Paired mutations in a minibinder against a Haematobacter Suppressor of fused-like protein

A phenylalanine in a proline-rich loop marked the site studied on the target, a Suppressor of fused-like domain-containing protein from Haematobacter. The site also took in an acidic helix and strands bearing leucines. The binder was a helical protein of 85 residues that faced this surface with its first and third helices.

Target sequence: MTDTLNDVPRDALVRHLRDSLGQSARLRKERGTPLLTVEDSPEPGVESHATLGLSALPLRLDDGTIADHGAEIVLASIVGEEGAGLLADIAQQVTEHGKALVPDMILTDALKGRAGVAPHLRHILLSAPFLWNTPPAPLRLPERLVLFLQAIPISEAERALAAQDGAERLEDLLEEAEADILDFERESVV

Starting binder sequence: SIRDAAWVLTRIRKAIRAIVRRRLELTEEESNRAFDEAMEAIRRQGRERGLEALVDHVRGRAKDWSDIQMEIALAADRRAGRTRR

Predicted starting complex, target first:
């Protein structure tokens, strides 16, 4: 998609994300990937980033059909500009795999080998967004419903636990351990 | 705080998942009642943490998420050939 995408979906996405992540949001490209970046969001010292365009892709559910909904991914961290690069890498994986994005999904190896994150935090858990005071709600566009899914870096042990016992179990453990999911050097809780 | 927001929204997500798991058993009215009961339970749990106001603040947004998750789940069931009983 180009910078000249002045059609309704992009403008609507940007307005929606400004209302949730912060009004100081700026559009950018990270290695060709359109992103929105908000400094000091949800709080000072944290940067939030959001994809702008994944919701337009024809992505497939497990049964092979094209999903009726779309999604954009939001990522917040204390790592600054490296967070934008990580989100661009995540967006590229989604584009390459072509799989529909849903809550509780795990993007395997999405962060493997990337700068800005500890080597053991190599996967992404997608969850309903919760970090912002006004988290981005699902957005109904004439073309489709758009979800906003929060990316949470997780370790291989955490991925394996979620695969065996469900994402709900992992979320319980993260909450019980008070894991700092903004800290991309955090220890695994499993 | 972020940690407080995480606690509230994690509990809301659990409640929504429980309702969605029963989507083929529940009518819309039953799902709405289950959501309201779950939100009251979460408010009660939040009382011990001083978070009742935060739970009340995000309740409307939680309802939006519940409705959207149910729509997505029902659409997937229709494509797989399953229907409400």
């Amino acid at each position: 998609m180009t910078d000249t995408l002045n059609d309704v979906p992009r403008d609507a996405l940007v307005r929606h994300l400004r209302d949730s992540l912060g009004q100081s949001a700026r559009l950018r490209k990270e290695r060709g990937t359109p992103l929105l970046t908000v400094e000091d969001s949800p709080e000072p010292g944290v940067e939030s980033h959001a994809t702008l365009g994944l919701s337009a892709l024809p992505l497939r559910l497990d049964d092979g059909t094209i999903a009726d909904h779309g999604a954009e991914i939001v990522l917040a961290s204390i790592v600054g500009e490296e967070g934008a690069g990580l989100l661009a890498d995540i967006a590229q994986q989604v584009t390459e795999h072509g799989k529909a994005l849903v809550p509780d999904m795990i993007l395997t190896d999405a962060l493997k080998g990337r700068a800005g994150v500890a080597p053991h935090l190599r996967h992404i858990l997608l969850s309903a967004p919760f970090l912002w005071n006004t988290p981005p709600a699902p957005l109904r566009l004439p073309e489709r419903l758009v979800l906003f899914l929060q990316a949470i870096p997780i370790s291989e042990a955490e991925r394996a636990l979620a695969a065996q016992d469900g994402a709900e179990r992992l979320e319980d453990l993260l909450e019980e351990a008070e894991a700092d999911i903004l800290d991309f050097e955090r220890e695994s809780v499993v | 705080s972020i940690r407080d927001a995480a606690w509230v929204l994690t509990r809301i997500r659990k409640a929504i998942r429980a309702i969605v798991r029963r989507r083929l058993e529940l009518t819309e009215e039953e799902s709405n009642r289950a959501f309201d009961e779950a939100m009251e339970a979460i408010r009660r749990q939040g009382r011990e943490r001083g978070l009742e106001a935060l739970v009340d603040h995000v309740r409307g947004r939680a309802k939006d998420w519940s409705d959207i998750q149910m729509e997505i789940a029902l659409a997937a069931d229709r494509r797989a050939g399953r229907t409400r009983r």

All structures and outcomes below came from prediction, and none from measurement. Each candidate was made from the incumbent, the best design up to that point, and compared with it.

The first candidate carried tyrosine in place of both Ile2 and Lys14, on helix 1. Ile2 had rested against target Glu43 and Leu182, while Lys14 had lain along target Glu168 and formed a salt bridge with Asp172. Incorporating the tyrosines was predicted to reduce affinity sharply. No reliable bound structure emerged, so the cost of added bulk could not be separated from that of lost charge.

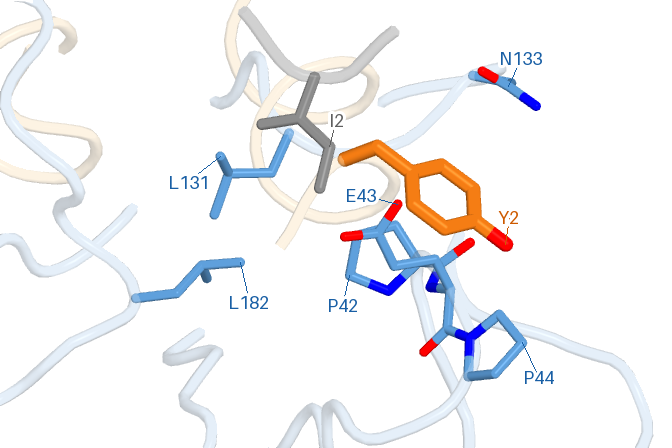
Tyrosine (orange) in place of Ile2 (gray), overlaid on the incumbent's pose, with target residues (blue) including Pro42, Glu43 and Leu182. Dashes in these pictures mark polar contacts in a single prediction; only those that persist from model to model count as bonds in the text.

The next had methionine in place of Lys14 and leucine in place of Arg17. Both original residues had touched target Glu168, with Lys14 bridging to target Asp172 and Arg17 to Asp104 and Glu171. The computed outcome was a large loss of binding. The complex could not be modelled with confidence, plausibly because neutral, hydrophobic side chains were poor partners for this cluster of carboxylates.

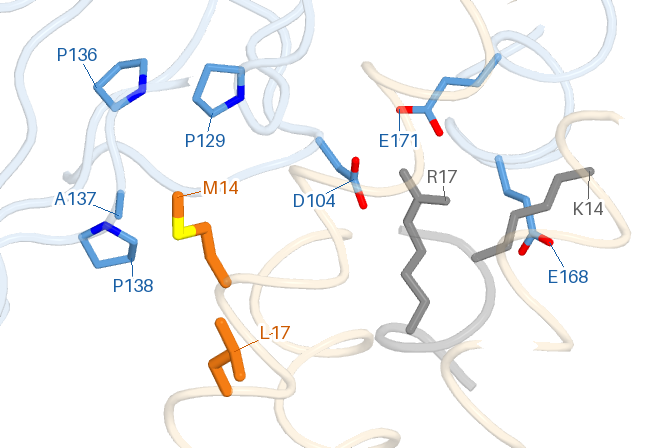
Methionine and leucine in place of Lys14 and Arg17, overlaid on the incumbent's pose, with target residues including Asp104, Glu168 and Glu171.

Tyrosine in place of Ala5 came with lysine in place of Trp7. Ala5 had only grazed target Phe130, and Trp7 had leaned on and hydrogen-bonded to target Glu175. On this target, the prediction for the pair was a probable, severe impairment. With no dependable pose, crowding of the loop by tyrosine and loss of the tryptophan ring both remained possible causes.

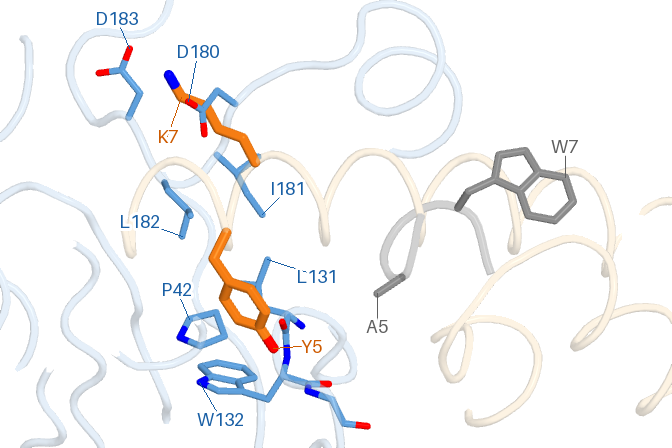
Tyrosine and lysine in place of Ala5 and Trp7, overlaid on the incumbent's pose, with target residues including Leu131, Trp132 and Leu182.

Another candidate put leucine in place of Arg13 and histidine in place of Arg61. Arg13 had touched target Ser127 and paired with Asp104 and Glu171, while Arg61, on helix 3, had lain against target Pro135 and Ala137. Binding was evaluated computationally for these mutations, which hurt it badly. The binder found no convincing placement. Leucine may have been ill suited to the polar surroundings of position 13, although the histidine could also have contributed.

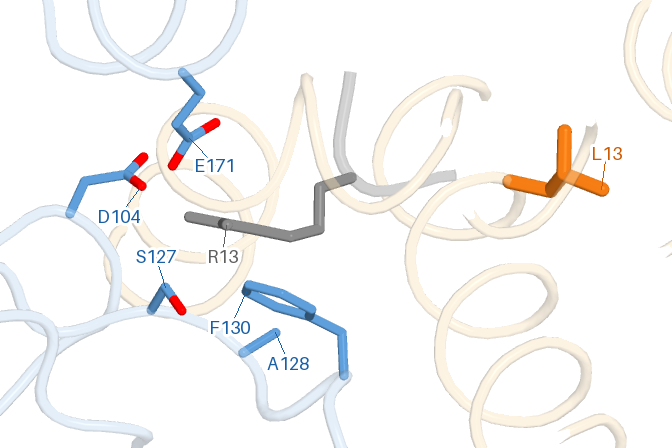
Leucine in place of Arg13, overlaid on the incumbent's pose, with target residues including Asp104, Ser127 and Glu171.

Arginine was then tried in place of both Lys14, the partner of target Glu168 and Asp172, and Ala75, which had made no consistent contact. When introduced into this binder, the arginines had essentially no effect on predicted binding. Arg14 kept the lysine's contacts and added a salt bridge to target Glu168, and Arg75 reached target Asp68. Extra ion pairs may have gained little because charged groups must shed water to form them.

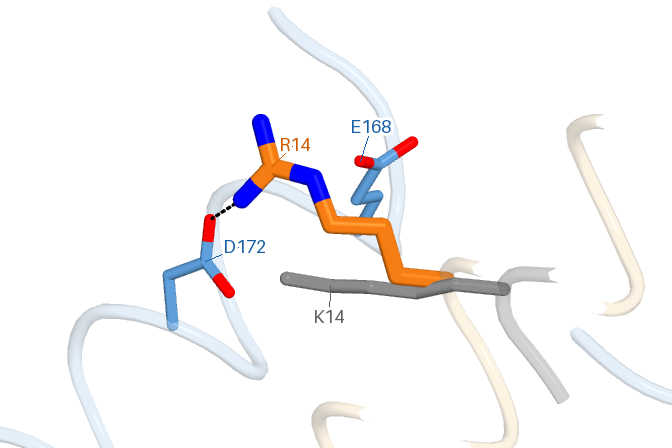
Arginine in place of Lys14, with target Glu168 and Asp172.

Arginine in place of Lys14 was next combined with proline in place of Glu71, a helix 3 residue that had formed a salt bridge with target Arg140. The computed annotation was strongly affinity-reducing, and no trustworthy complex resulted. Since Arg14 had just been tolerated, suspicion fell on proline, which lacks the backbone amide hydrogen that a helix needs.

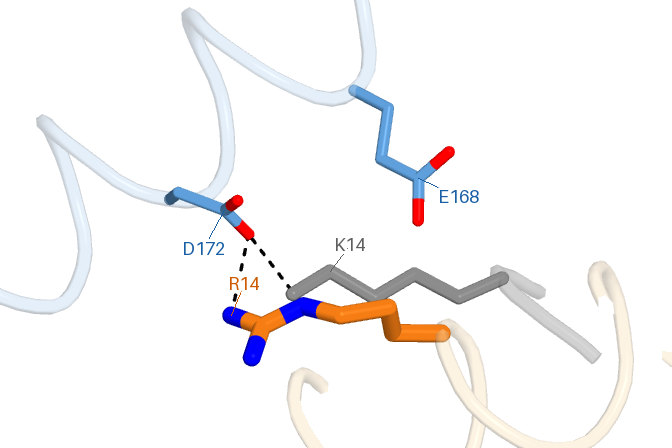
Arginine in place of Lys14, shown beside Glu168 and Asp172 of the target.

Also on helix 3, valine was put in place of Gln69 and isoleucine in place of Arg79. Gln69 had touched target Pro103, while Arg79 had hydrogen-bonded to target Thr65 and paired with Asp68. Incorporating both was not expected to alter affinity appreciably. The binder adopted a different pose, with Val69 against target Ala128 and Ile79 against target Leu61 and His69. New nonpolar contacts apparently offset the polar ones given up.

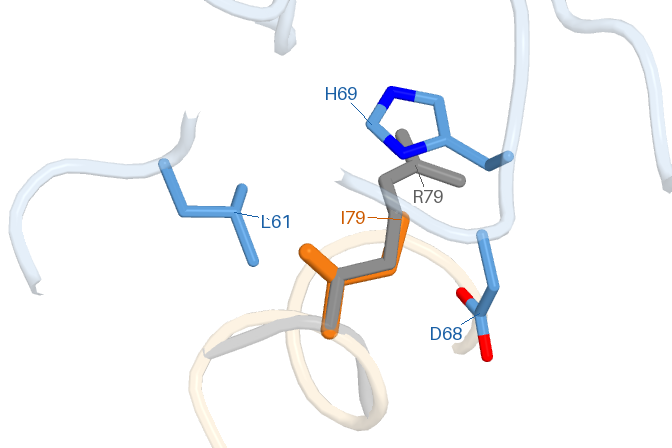
Isoleucine in place of Arg79, with the incumbent overlaid on the new pose beside target Leu61, Asp68 and His69.

Histidine in place of Arg3 was paired with aspartate in place of Glu71. The original residues had formed salt bridges with target Glu178 and Arg140, respectively. The modelled outcome was a heavy loss of binding, and the starting design remained the incumbent. Both replacements were shorter, but no reliable pose was obtained, and the contacts did not explain so large an effect.

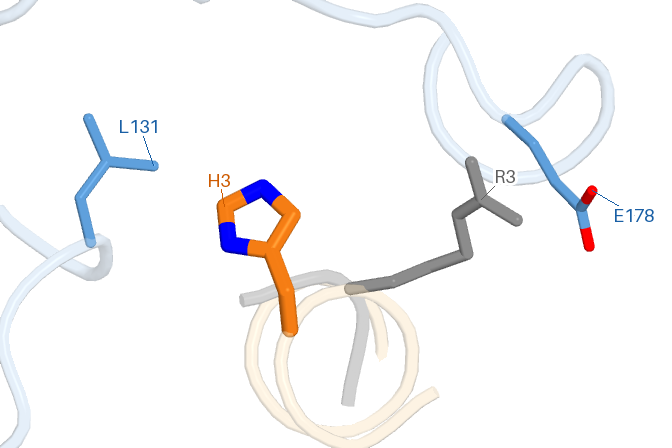
Histidine in place of Arg3, overlaid on the incumbent's pose, with target Leu131 and Glu178.

The following candidate had asparagine in place of Leu9 and leucine in place of Arg61. Leu9 had rested on target Phe130, and Arg61 on target Pro135 and Ala137. On this target, the prediction was a probable, large improvement, and both mutations passed into a new incumbent. Asn9 still lay against target Phe130 but also hydrogen-bonded to the backbone of Phe130 and Trp132, while Leu61 met target Thr134 and Ala137.

Contacts changed along helix 1 as well. Binder Ala6 formed a backbone-to-backbone hydrogen bond with target Phe130, Ala5 touched target Trp132, and Ile2 gained a backbone hydrogen bond to target Glu43. Arg3 let go of target Glu178, and Trp7 no longer leaned on target Glu175. A short amide probably suited the loop by satisfying its free backbone groups, but neither mutation was tested alone.

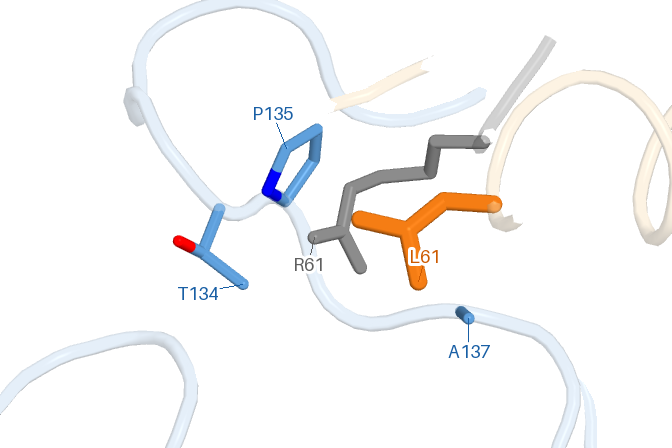
Leucine in place of Arg61, with target Thr134, Pro135 and Ala137.

On this background, asparagine was put in place of Arg13 and glutamine in place of Trp65. Arg13 had hydrogen-bonded to target Ser127, touched Ala128 and Phe130, and paired with Glu171. Trp65 had nestled among target Pro103, Ala128, Pro129, Pro138 and Leu147. Binding was evaluated for the pair, which hurt it greatly in the prediction. Asn13 merely brushed target Ala128 and Pro129, Gln65 retained only target Pro138, and binder Leu61 lost target Thr134. Glutamine probably could not fill the nonpolar space left by the indole ring, though the loss might have been shared.

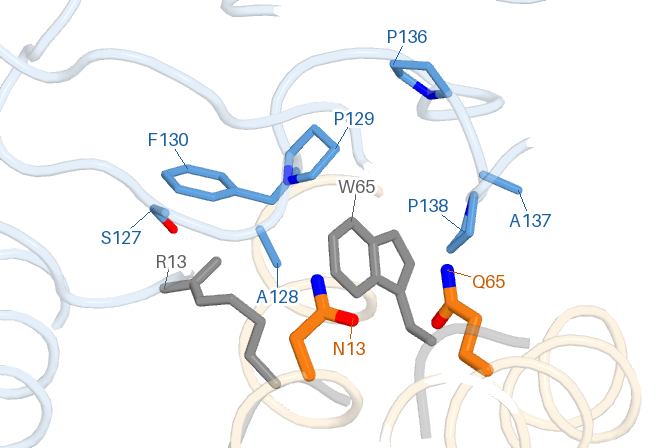
Glutamine and asparagine in place of Trp65 and Arg13, with target residues including Ala128, Pro129 and Pro138.

Tyrosine in place of Leu61 came with lysine in place of Arg79. Leu61 had contacted target Thr134 and Ala137, and Arg79 in this incumbent had paired with target Asp63. When introduced, these mutations left modelled binding about where it was. Tyr61 lay on target Pro135 and Ala137, and Lys79 kept the salt bridge while hydrogen-bonding to target Thr65. Binder Trp65 and Ile68 picked up target Leu149 and Leu147, respectively, but Asn9 lost its hydrogen bond to target Phe130, so gains and losses may have cancelled.

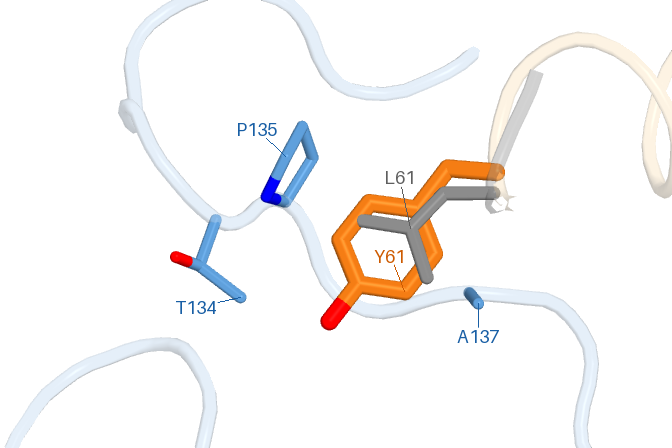
Tyrosine in place of Leu61, with target Thr134, Pro135 and Ala137.

Histidine was next put in place of Asp64, which had touched target Pro138, and tyrosine in place of Glu71, the partner of target Arg140. The predicted annotation was affinity-neutral. His64 stayed against target Pro138 and hydrogen-bonded to its backbone, whereas Tyr71 only skimmed target Asp68. The salt bridge to Arg140 thus seemed dispensable, at least with the new hydrogen bond present.

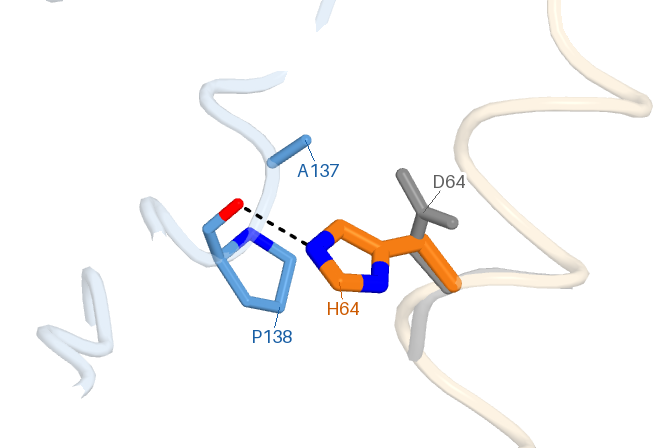
Histidine in place of Asp64, with target Ala137 and Pro138.

Another candidate carried asparagine in place of Ile2 and tyrosine in place of Trp65. Ile2 had lain against target Pro42 and Glu43, and Trp65 in the nonpolar patch around target Pro129 and Pro138. Incorporating the pair was predicted to reduce affinity steeply, and no credible pose was found. A smaller, more polar ring may have been an inadequate substitute for tryptophan, but the loss of isoleucine could not be discounted.

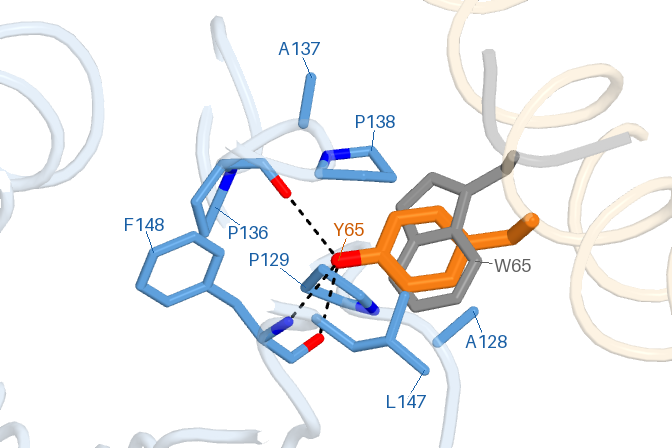
Tyrosine in place of Trp65, with target residues including Pro129, Pro138 and Leu147.

Tyrosine in place of Arg11 was combined with methionine in place of Arg13. Arg11 had formed a salt bridge with target Glu175, and Arg13 had spanned target Ser127, Ala128, Phe130 and Glu171. The computed outcome was a major loss of binding, without a dependable structure. Removing both charges opposite the acidic helix was one plausible cause. Methionine, like leucine before it, also offered no good hydrogen-bonding group at position 13.

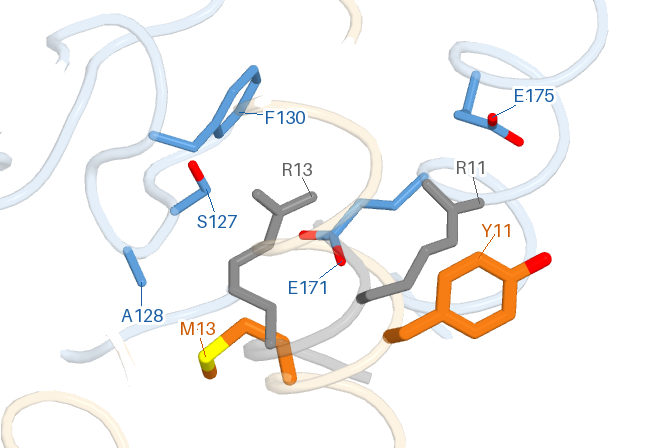
Methionine and tyrosine in place of Arg13 and Arg11, with target residues including Ser127, Glu171 and Glu175.

Asparagine in place of Arg13 was then paired with alanine in place of Ile68. Arg13 had linked the target's loop to its Glu171, and Ile68 had rested on target Pro138 and Leu145. On this target, the modelled result was a probable improvement, and the candidate became the incumbent, retaining Asn9 and Leu61. Asn13 hydrogen-bonded to the backbone of target Ala128, and Ala68 kept the isoleucine's partners. Binder Thr10 now touched target Phe130, Lys14 regained target Glu168, and Trp65 hydrogen-bonded to the backbone of target Pro136.

The smaller side chains may have let both helices settle closer to the loop, although their separate contributions were not resolved. The presence of Asn13 here also suggested that Gln65 had been the main liability when those two appeared together.

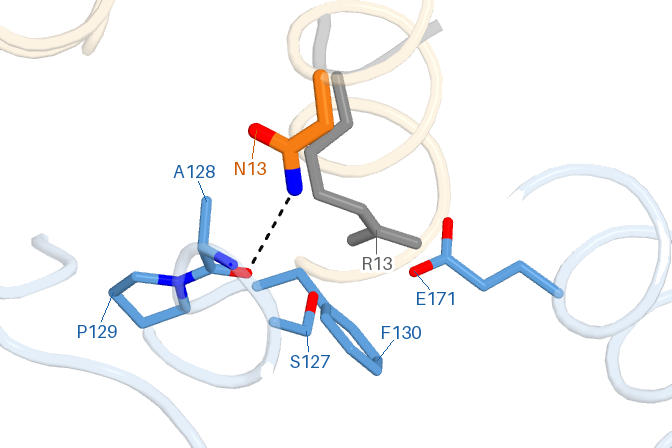
Asparagine in place of Arg13, with target residues including Ala128, Phe130 and Glu171.

From this incumbent came arginine in place of Lys14 and alanine in place of Leu61. Lys14 had engaged target Glu168 and Asp172, and Leu61 target Thr134 and Ala137. Binding was evaluated for the pair, which was predicted neither to help nor to hurt. Arg14 formed salt bridges with target Glu168, Asp172 and Glu175, while Ala61 kept only target Ala137. As before, extra ion pairs at position 14 seemed to add little, though here they might have masked some lost packing.

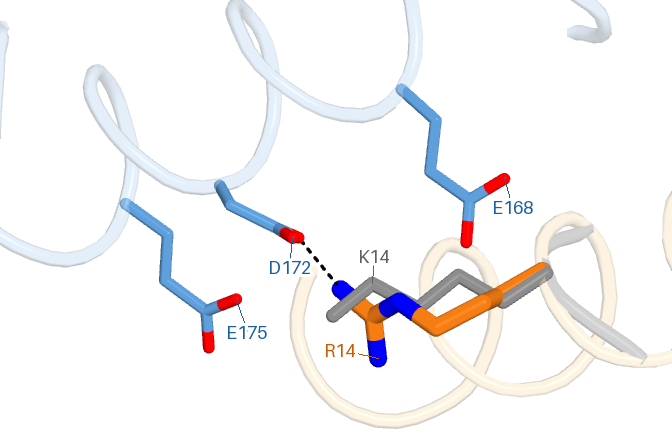
Arginine in place of Lys14, with target Glu168, Asp172 and Glu175.

Valine in place of Trp65 was combined with aspartate in place of Glu71. Trp65 had contacted target Ala128, Pro129, Pro136, Pro138, Leu147 and Phe148, and Glu71 had paired with target Arg140. When introduced into this binder, the mutations severely impaired predicted binding, and no reliable complex emerged. Valine was probably too small to span the tryptophan's patch. However, Asp71 had appeared in another poorly ranked candidate and could have shared the responsibility.

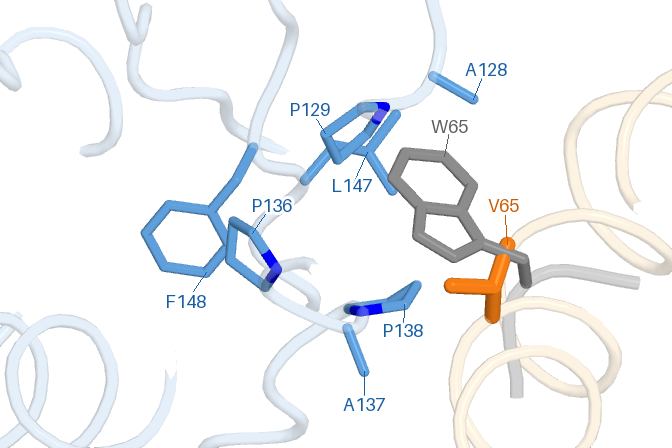
Valine in place of Trp65, overlaid on the incumbent's pose, with target residues including Pro129, Pro138 and Phe148.

The best design overall carried asparagine in place of both Leu9 and Arg13, leucine in place of Arg61, and alanine in place of Ile68. It ranked far above the starting design in predicted binding, and its interface was modelled with confidence.

Final binder sequence: SIRDAAWVNTRINKAIRAIVRRRLELTEEESNRAFDEAMEAIRRQGRERGLEALVDHVRGLAKDWSDAQMEIALAADRRAGRTRR

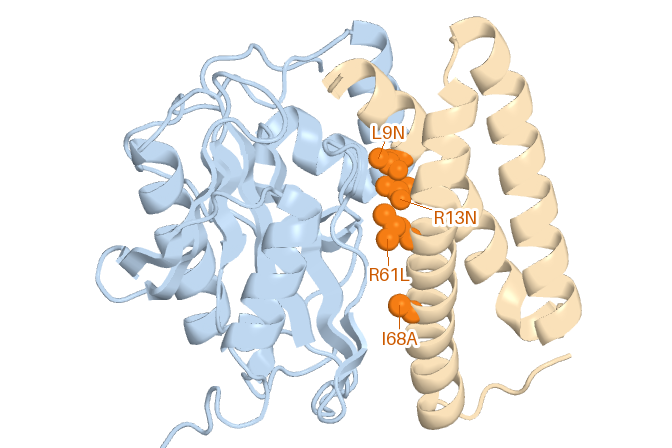
The final complex, with the target pale blue, the binder pale orange and the side chains that differ from the start as orange spheres.

Taken together, the predictions favored a binder that hydrogen-bonded to the backbone of the target's loop around Phe130. On helix 1, that meant short amides at positions 9 and 13, with Ala5, Ala6 and Thr10 fitted against the loop and Ile2 beside target Pro42 and Glu43. Positive side chains at binder positions 11, 14, 17 and 21 matched the acidic helix, with lysine or arginine serving at 14. On helix 3, the predictions favored tryptophan at 65, lying among the target's prolines, and alanine sufficed at 68. Position 61 accepted leucine, tyrosine or alanine, and position 79 was also permissive.

The predictions disfavored candidates that replaced Trp65, put a hydrophobic side chain at 13, removed the positive charge at 14 or 17, or placed proline or aspartate at 71, although each such mutation was seen only alongside another. Additional salt bridges brought no evident predicted gain.